# Which binder side chains suit the acidic helix and nonpolar edge of AsnC?

Target, the regulatory protein AsnC from Bacteria: MQTDETDRALIALLQENARLPVATLARRLGLARTTVQARLERLENAGIITGYSVRLSQSARPALRATALVSIEPRSGPAVLARLKSLPQVRRVHTTSGRFDLIVTLEAETTEALDETLDRIGEAKGVRGSESLIHLSTKLDRGA

Starting binder, a 74-residue minibinder: SAEELVAFLREHGLRAIAAVVERYFRYEEALRRGRGSRRERRRLRRKARRRERRFEAALRDPDFRRVYREFLRQ

Modelled complex:
Amino acid sequence: MQTDETDRALIALLQENARLPVATLARRLGLARTTVQARLERLENAGIITGYSVRLSQSARPALRATALVSIEPRSGPAVLARLKSLPQVRRVHTTSGRFDLIVTLEAETTEALDETLDRIGEAKGVRGSESLIHLSTKLDRGA
Amino acid sequence: SAEELVAFLREHGLRAIAAVVERYFRYEEALRRGRGSRRERRRLRRKARRRERRFEAALRDPDFRRVYREFLRQ
């Protein structure tokens, strides 16, 4: 299922504000309300729009986030990945190009949990080295 | 005091910066006390140095600098 230019414009408006009324979407896109509804249903049914989410204030979600940049020993990838998957604070792991092998995203409710998790990653068997980047403040967050 | 600064930072919504500052002071205190074997102290020094680097980055953060100036005016 492909998207056309109108579908992309509709998606862009919703990415900016998913609570825009259908009437507002229709007006901004120059479409009938029924056309907007039909396009939304098609995008949702086709799995192009997979869901919606909310952005929360710092007070309503875990306050502490970090990124670990990890280099691994040859042939240690599966073991390191298994270890990372066992750590509840680890939220995302990507393999990367460049001087690091993995980018690891972490979230924790406490400084102790964040610190301990970062130390465990850096000290894990098969990890050649790591660099930990604590997220100090979020200056822009567009969501997913 | 360190505790007062950390509380002030939290009150102003800078939770991650407060955490970095808090962990820095906690590790500096642990280094000052000097307990443990030579191996344990060496590991502690490594950990403390990592926290120090994070703290130094926090000191340059514009939000930290703004709030810290307000803290000093109390």

## What does the site offer?

AsnC is a bacterial transcription regulator. The part of it facing the binder has two characters. One target helix presents a row of acids, Glu112, Asp115, Glu116, Asp119 and Glu123, with Leu114 and Leu118 among them and Thr111 near its start. Beside it lies a more nonpolar region formed by Leu64, Ile134 and Leu136, with Lys139 beyond.

The starting binder meets this surface mainly with two helices. On its helix 2, Ala16 and Ile17 rest on Leu136, Val20 on Ile134, and Ala19 on Leu64 and Thr111, while Arg23 pairs with Asp115. On its helix 3, Arg43, Lys47, Arg50, Arg51 and Arg54 form salt bridges with the target's acids. At the start of helix 4, Asp63 pairs with Lys139.

Structures and binding effects alike are computed here, not measured, so each effect is best read as a prediction. Each mutant is compared with the baseline, meaning the best design so far.

## A16G

What happens when Ala16, on binder helix 2, loses its methyl group? In the baseline that small side chain sits against the target's Leu136.

Result: the change is predicted to be harmless, with no real difference from the baseline, which stays as it was. Gly16 makes only slight contact with Leu64, Ile134, His135 and Leu136. Binder Glu22 gains a hydrogen bond to Thr111 but also comes close to Glu112, a like charge. The methyl group probably contributes little by itself.

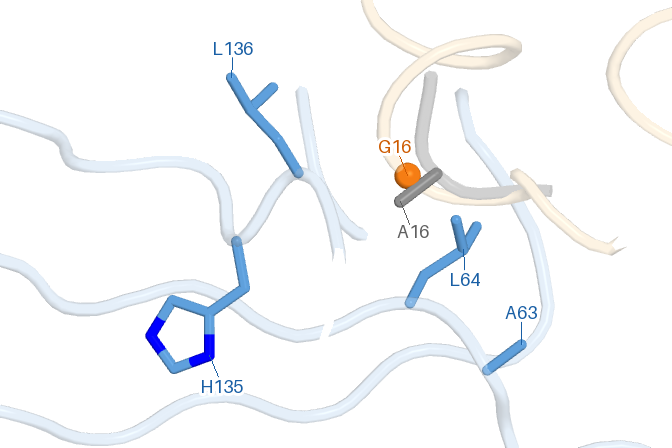
Close-up of A16G with target residues Ala63, Leu64, His135 and Leu136; the old side chain is gray, the new one orange and the target's residues blue. These views use one predicted model apiece and draw its polar contacts as dashes; the discussion ignores those that don't recur across predictions.

## A16Q

And if the same position grows instead? Glutamine replaces the alanine that rests on Leu136 with a longer, polar side chain.

Result: this mutant is predicted to be harmful, and the baseline is kept. The model gives no clear placement for Gln16, so its new contacts cannot be read. A plausible reason is that a long polar group suits a spot beside a leucine poorly, whereas glycine at least adds no bulk.

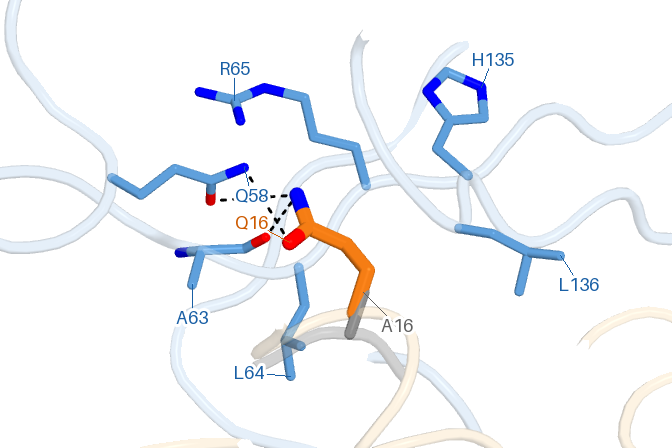
Close-up of A16Q with target residues Gln58, Ala63, Leu64, Arg65, His135 and Leu136.

## E22K

Can a charge be reversed on helix 2? Glu22 touches the target's Thr111 only lightly, and the change to lysine swaps a negative charge for a positive one near an acidic helix.

Result: a predicted loss, so the baseline does not move. Lys22 has no reliably modelled position. The contacts do not explain the result; simple charge attraction to the target's acids might even have suggested the opposite.

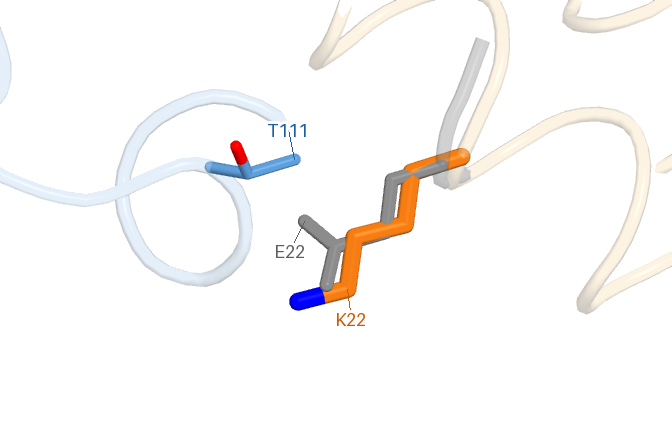
Close-up of E22K with target residue Thr111.

## R50S

How much rests on one arginine of helix 3? Arg50 forms a salt bridge with the target's Asp119, and serine is too short and has no charge to replace it.

Result: the change is predicted to be harmless, leaving the mutant level with the baseline, which is retained. Ser50 has no lasting contact with the target. Lys47 and Arg51 also pair with Asp119 in the baseline, so the lost charge is probably covered by its neighbours.

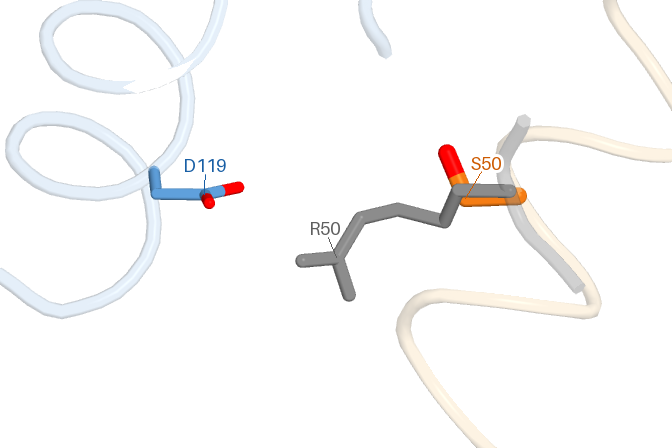
Close-up of R50S with target residue Asp119.

## A58V

Is there room for a larger nonpolar side chain near the end of helix 3? Ala58 makes only slight contact with the target's Leu136, and valine adds two methyl groups' worth of bulk.

Result: the change is predicted to be helpful, and the A58V mutant becomes the baseline. Val58 now rests firmly against Leu136. The likely reason is simple: more nonpolar surface is buried against a nonpolar partner.

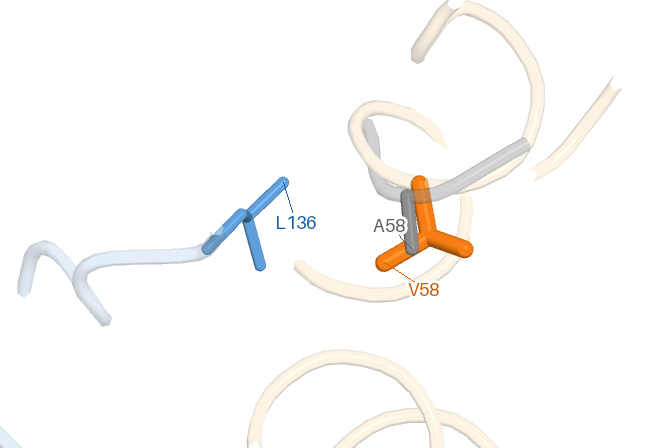
Close-up of A58V with target residue Leu136.

## K47A + R51K

What if two basic residues of helix 3 change together? Lys47 forms a salt bridge with Asp119, and Arg51 bridges both Asp115 and Asp119. Alanine removes the first charge; lysine keeps the second in a different shape.

Result: a large predicted loss, and the baseline stands. Neither new side chain is placed with confidence. Losing a positive charge opposite the target's acids may be part of the reason, but the two changes were made together and the harm cannot be assigned to either.

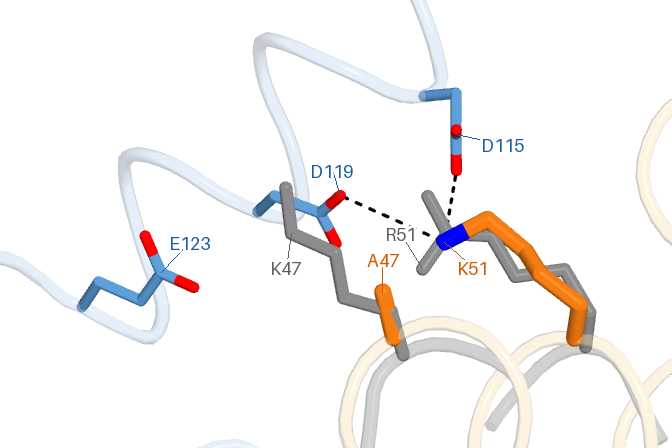
Close-up of R51K and K47A with target residues Asp115, Asp119 and Glu123.

## K47R + R54W

Can helix 3 keep its charge at one position and trade it for an aromatic ring at another? Lys47 pairs with Asp119. Arg54 pairs with Asp115 and also lies against Ile134. The mutant carries arginine at 47 and tryptophan at 54.

Result: a large predicted gain, and this double mutant becomes the baseline. Arg47 now bridges Glu116 and Asp119, while Trp54 lies against Leu114, Leu118 and Ile134. The binder's pose also shifts: Arg15 now bonds to the backbone of Gln58, Arg26 pairs with Glu112 and Arg39 with Glu123, while Ala19 loses its contact with Thr111. A large aromatic side chain probably suits this nonpolar patch, but the pair was not separated, so credit is shared.

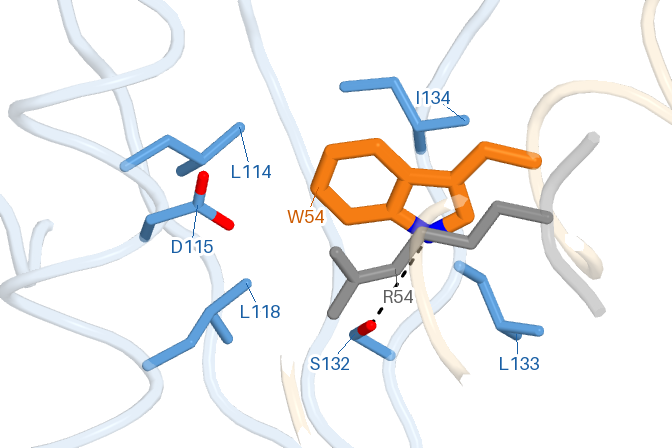
Close-up of R54W with target residues Leu114, Asp115, Leu118, Ser132, Leu133 and Ile134.

## R50K

Does position 50 need arginine, or just a positive charge? In the new pose Arg50 bridges Asp115 and Asp119 and lies against Leu118. Lysine keeps the charge.

Result: the mutant is predicted to be harmless, neither ahead of the baseline nor behind it, so nothing is carried forward. Lys50 keeps only the bridge to Asp119. Arg51 picks up Asp115 and Leu118, while Arg39 and Arg43 lose salt bridges to Glu123 and Glu116. Gains and losses among neighbouring basic residues may roughly cancel.

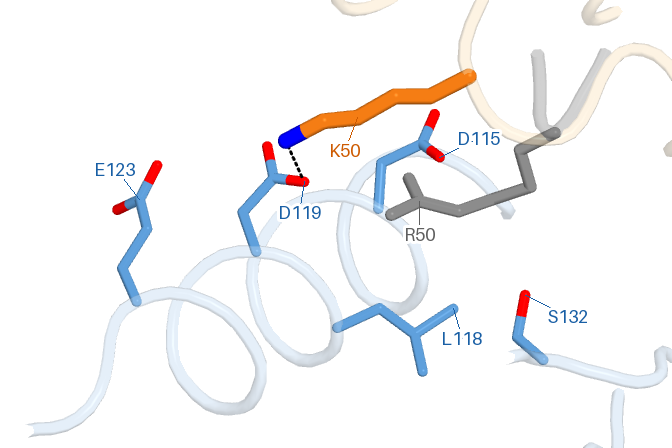
Close-up of R50K with target residues Asp115, Leu118, Asp119, Glu123 and Ser132.

## R15I

What does Arg15, on helix 2, contribute? Its side chain hydrogen-bonds to the backbone of the target's Gln58 and rests on Ala63. Isoleucine can offer nonpolar bulk but no hydrogen bond.

Result: no predicted gain or loss; the change looks harmless and the baseline is unchanged. Ile15 only grazes Ala63. The hydrogen bond that disappears is probably worth little overall.

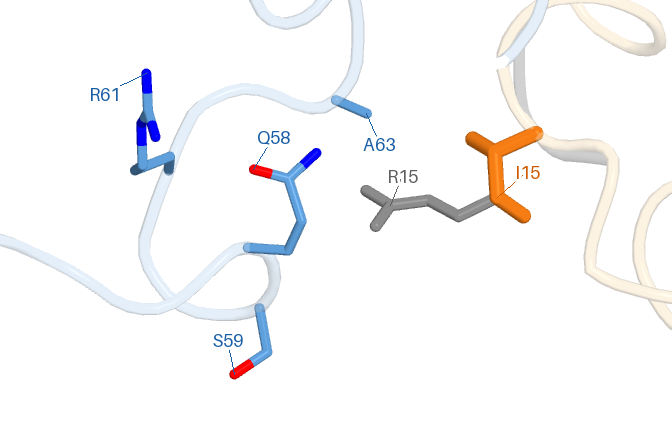
Close-up of R15I with target residues Gln58, Ser59, Arg61 and Ala63.

## A19K

Could a longer side chain at position 19 of helix 2 reach more of the target? Ala19 rests on Leu64, and lysine brings both length and charge.

Result: predicted to be harmless, this change leaves the baseline in place. Lys19 does reach further, lying against Ala63 and Leu64 and hydrogen-bonding to the backbone of Glu109. Why these added contacts bring no advantage is not clear from the model.

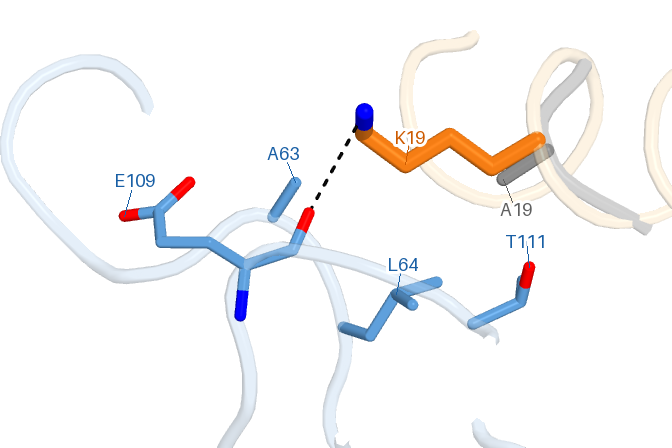
Close-up of A19K with target residues Ala63, Leu64, Glu109 and Thr111.

## R51Y

What can an aromatic residue do at position 51 of helix 3? Since the pose shifted, Arg51 has had no steady contact with the target. Tyrosine gives up the charge for a ring with a hydroxyl.

Result: a predicted gain, and the R51Y mutant becomes the baseline. Tyr51 hydrogen-bonds to Asp115 and rests against it. Arg23 gains contacts with Thr111 and Glu112, although Arg26, Arg39 and Arg43 each lose a salt bridge. The likely reason is that a side chain both aromatic and polar makes use of a position where arginine was idle.

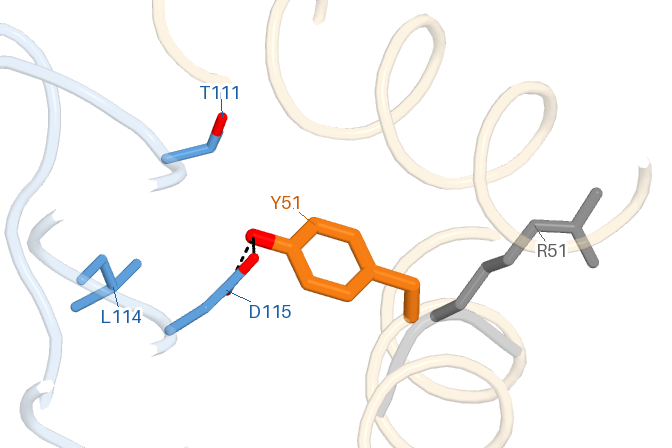
Close-up of R51Y with target residues Thr111, Leu114 and Asp115.

## R23Q

Is the charge at position 23 of helix 2 needed? Arg23 hydrogen-bonds to Thr111, rests on Thr111 and Glu112, and forms a salt bridge with Glu112. Glutamine is polar but neutral.

Result: the change is predicted to be harmless, and the baseline carries on. Gln23 keeps both kinds of contact with Thr111 but gives up Glu112. Arg26 takes over the bridge to Glu112, which may compensate, while Arg43 loses its contacts with Asp119.

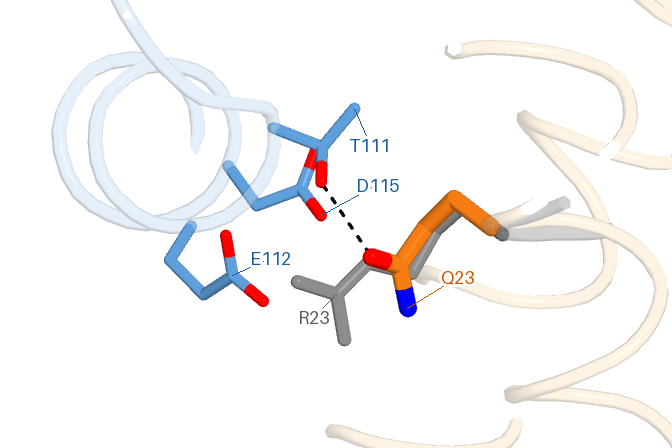
Close-up of R23Q with target residues Thr111, Glu112 and Asp115.

## P62S

Does the proline at the start of helix 4 matter? Pro62 has no steady contact with the target, though its neighbour Asp63 pairs with Lys139. Serine is smaller and polar.

Result: no difference to speak of; the mutant is predicted to be harmless and the baseline remains. Ser62 brushes Lys139, and Asp63 adds a hydrogen bond to Ser137. Against that, Ala16 loses its contact with Leu136 and Arg43 its bridge to Asp119. These small shifts may offset one another.

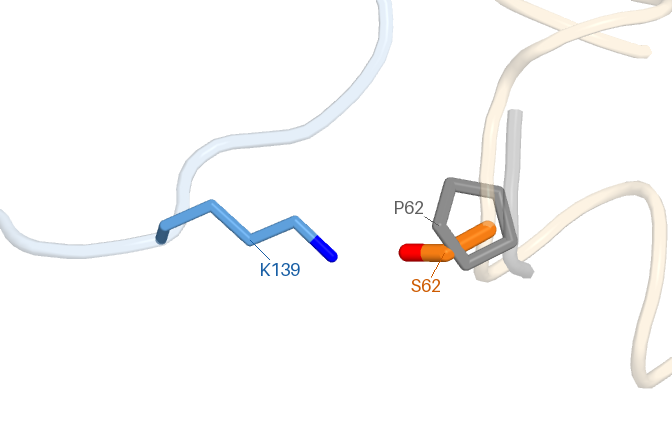
Close-up of P62S with target residue Lys139.

## R43K

Will lysine do the work of arginine at position 43 of helix 3? Arg43 bridges Asp119 and Glu123 and rests on Asp119.

Result: predicted to be harmless, the change earns no place in the baseline. Lys43 makes only faint contact with Asp119, and both salt bridges are gone. Arg26 gains one with Glu112. With so many basic residues nearby, one weakened pairing is probably tolerable.

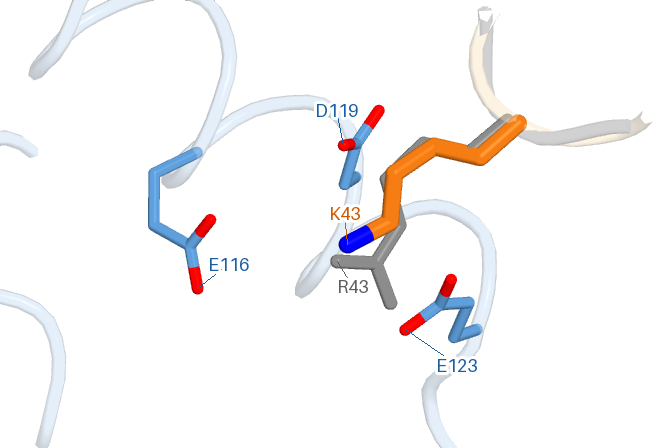
Close-up of R43K with target residues Glu116, Asp119 and Glu123.

## R26N

What if Arg26, on helix 2, becomes shorter and neutral? It touches Glu112 only slightly in the baseline, and asparagine removes its charge.

Result: the baseline holds, since this change is predicted to be harmless. Asn26 has no steady contact with the target. Arg23 no longer rests on Glu112, and Arg43 loses its bridge to Asp119. Arg26 probably had little to lose, given how lightly it touched the target.

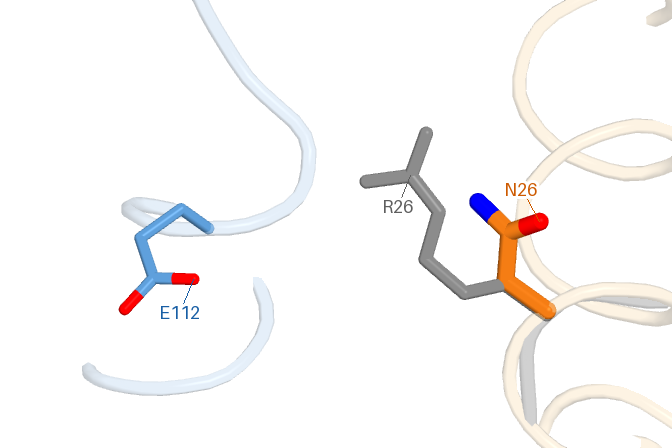
Close-up of R26N with target residue Glu112.

## R23Q + L31Y

Does glutamine at 23 fare differently alongside a tyrosine at 31? Arg23 contacts Thr111 and Glu112 as before, while Leu31, further along helix 2, has no steady contact with the target.

Result: again predicted to be harmless, the mutant matches the baseline and does not replace it. Gln23 rests on Thr111 but makes no hydrogen bond there, and Tyr31 remains without steady contact. An aromatic ring probably adds little where it does not meet the target.

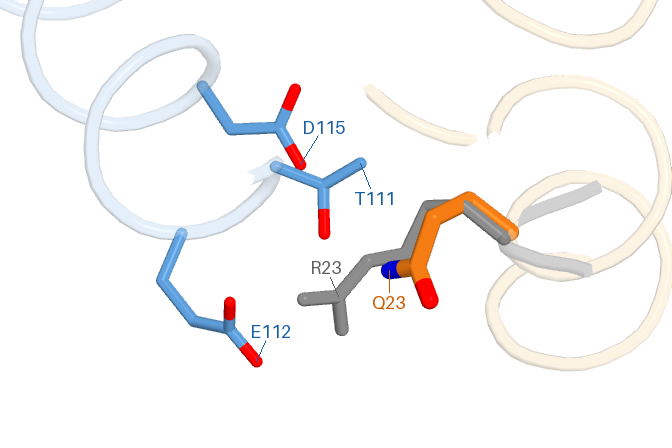
Close-up of R23Q with target residues Thr111, Glu112 and Asp115.

## Which design comes out ahead?

The overall best is the starting binder with A58V + K47R + R54W + R51Y, a large predicted gain over the start.

Final binder: SAEELVAFLREHGLRAIAAVVERYFRYEEALRRGRGSRRERRRLRRRARRYERWFEAVLRDPDFRRVYREFLRQ

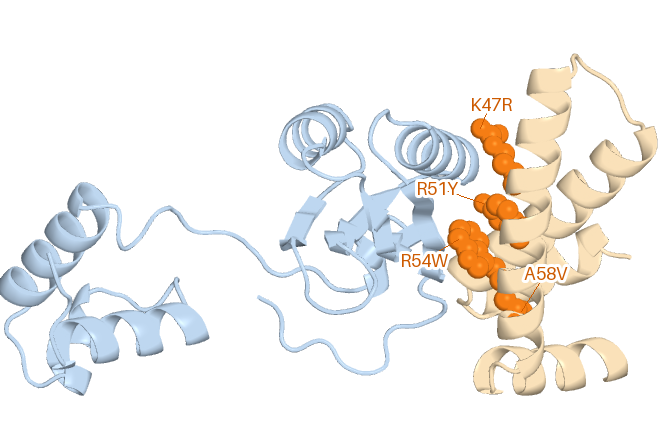
The whole final complex, with the target pale blue, the binder pale orange and the side chains that differ from the start as orange spheres.

## What does this target want from a binder?

The predictions favor nonpolar side chains facing the target's nonpolar region. At position 58, valine is favored over alanine against Leu136. Position 16 should stay small: glycine is tolerated, glutamine is not. Ile17 and Val20 also rest on this region in the final model, but neither was tested.

Aromatic residues on helix 3 look valuable where they meet the target. Trp54 covers Leu114, Leu118 and Ile134, although its gain came together with K47R. Tyr51 is supported more directly, as a single change that engages Asp115.

Facing the acidic helix, the predictions favor a group of basic residues, with Arg46, Arg47 and Arg50 all pairing with Asp119 in the final model. Many individual members are flexible: serine or lysine at 50, lysine at 43, glutamine at 23 and asparagine at 26 all look harmless, each tested in its own baseline. That does not show they could all change at once. Positions 15, 19 and 62 also tolerate the changes tried. Asp63 pairs with Lys139 and was never varied.

Things to avoid are a long polar side chain at 16, lysine at 22, for reasons the contacts leave open, and the combination K47A + R51K, whose harm cannot be divided between its parts.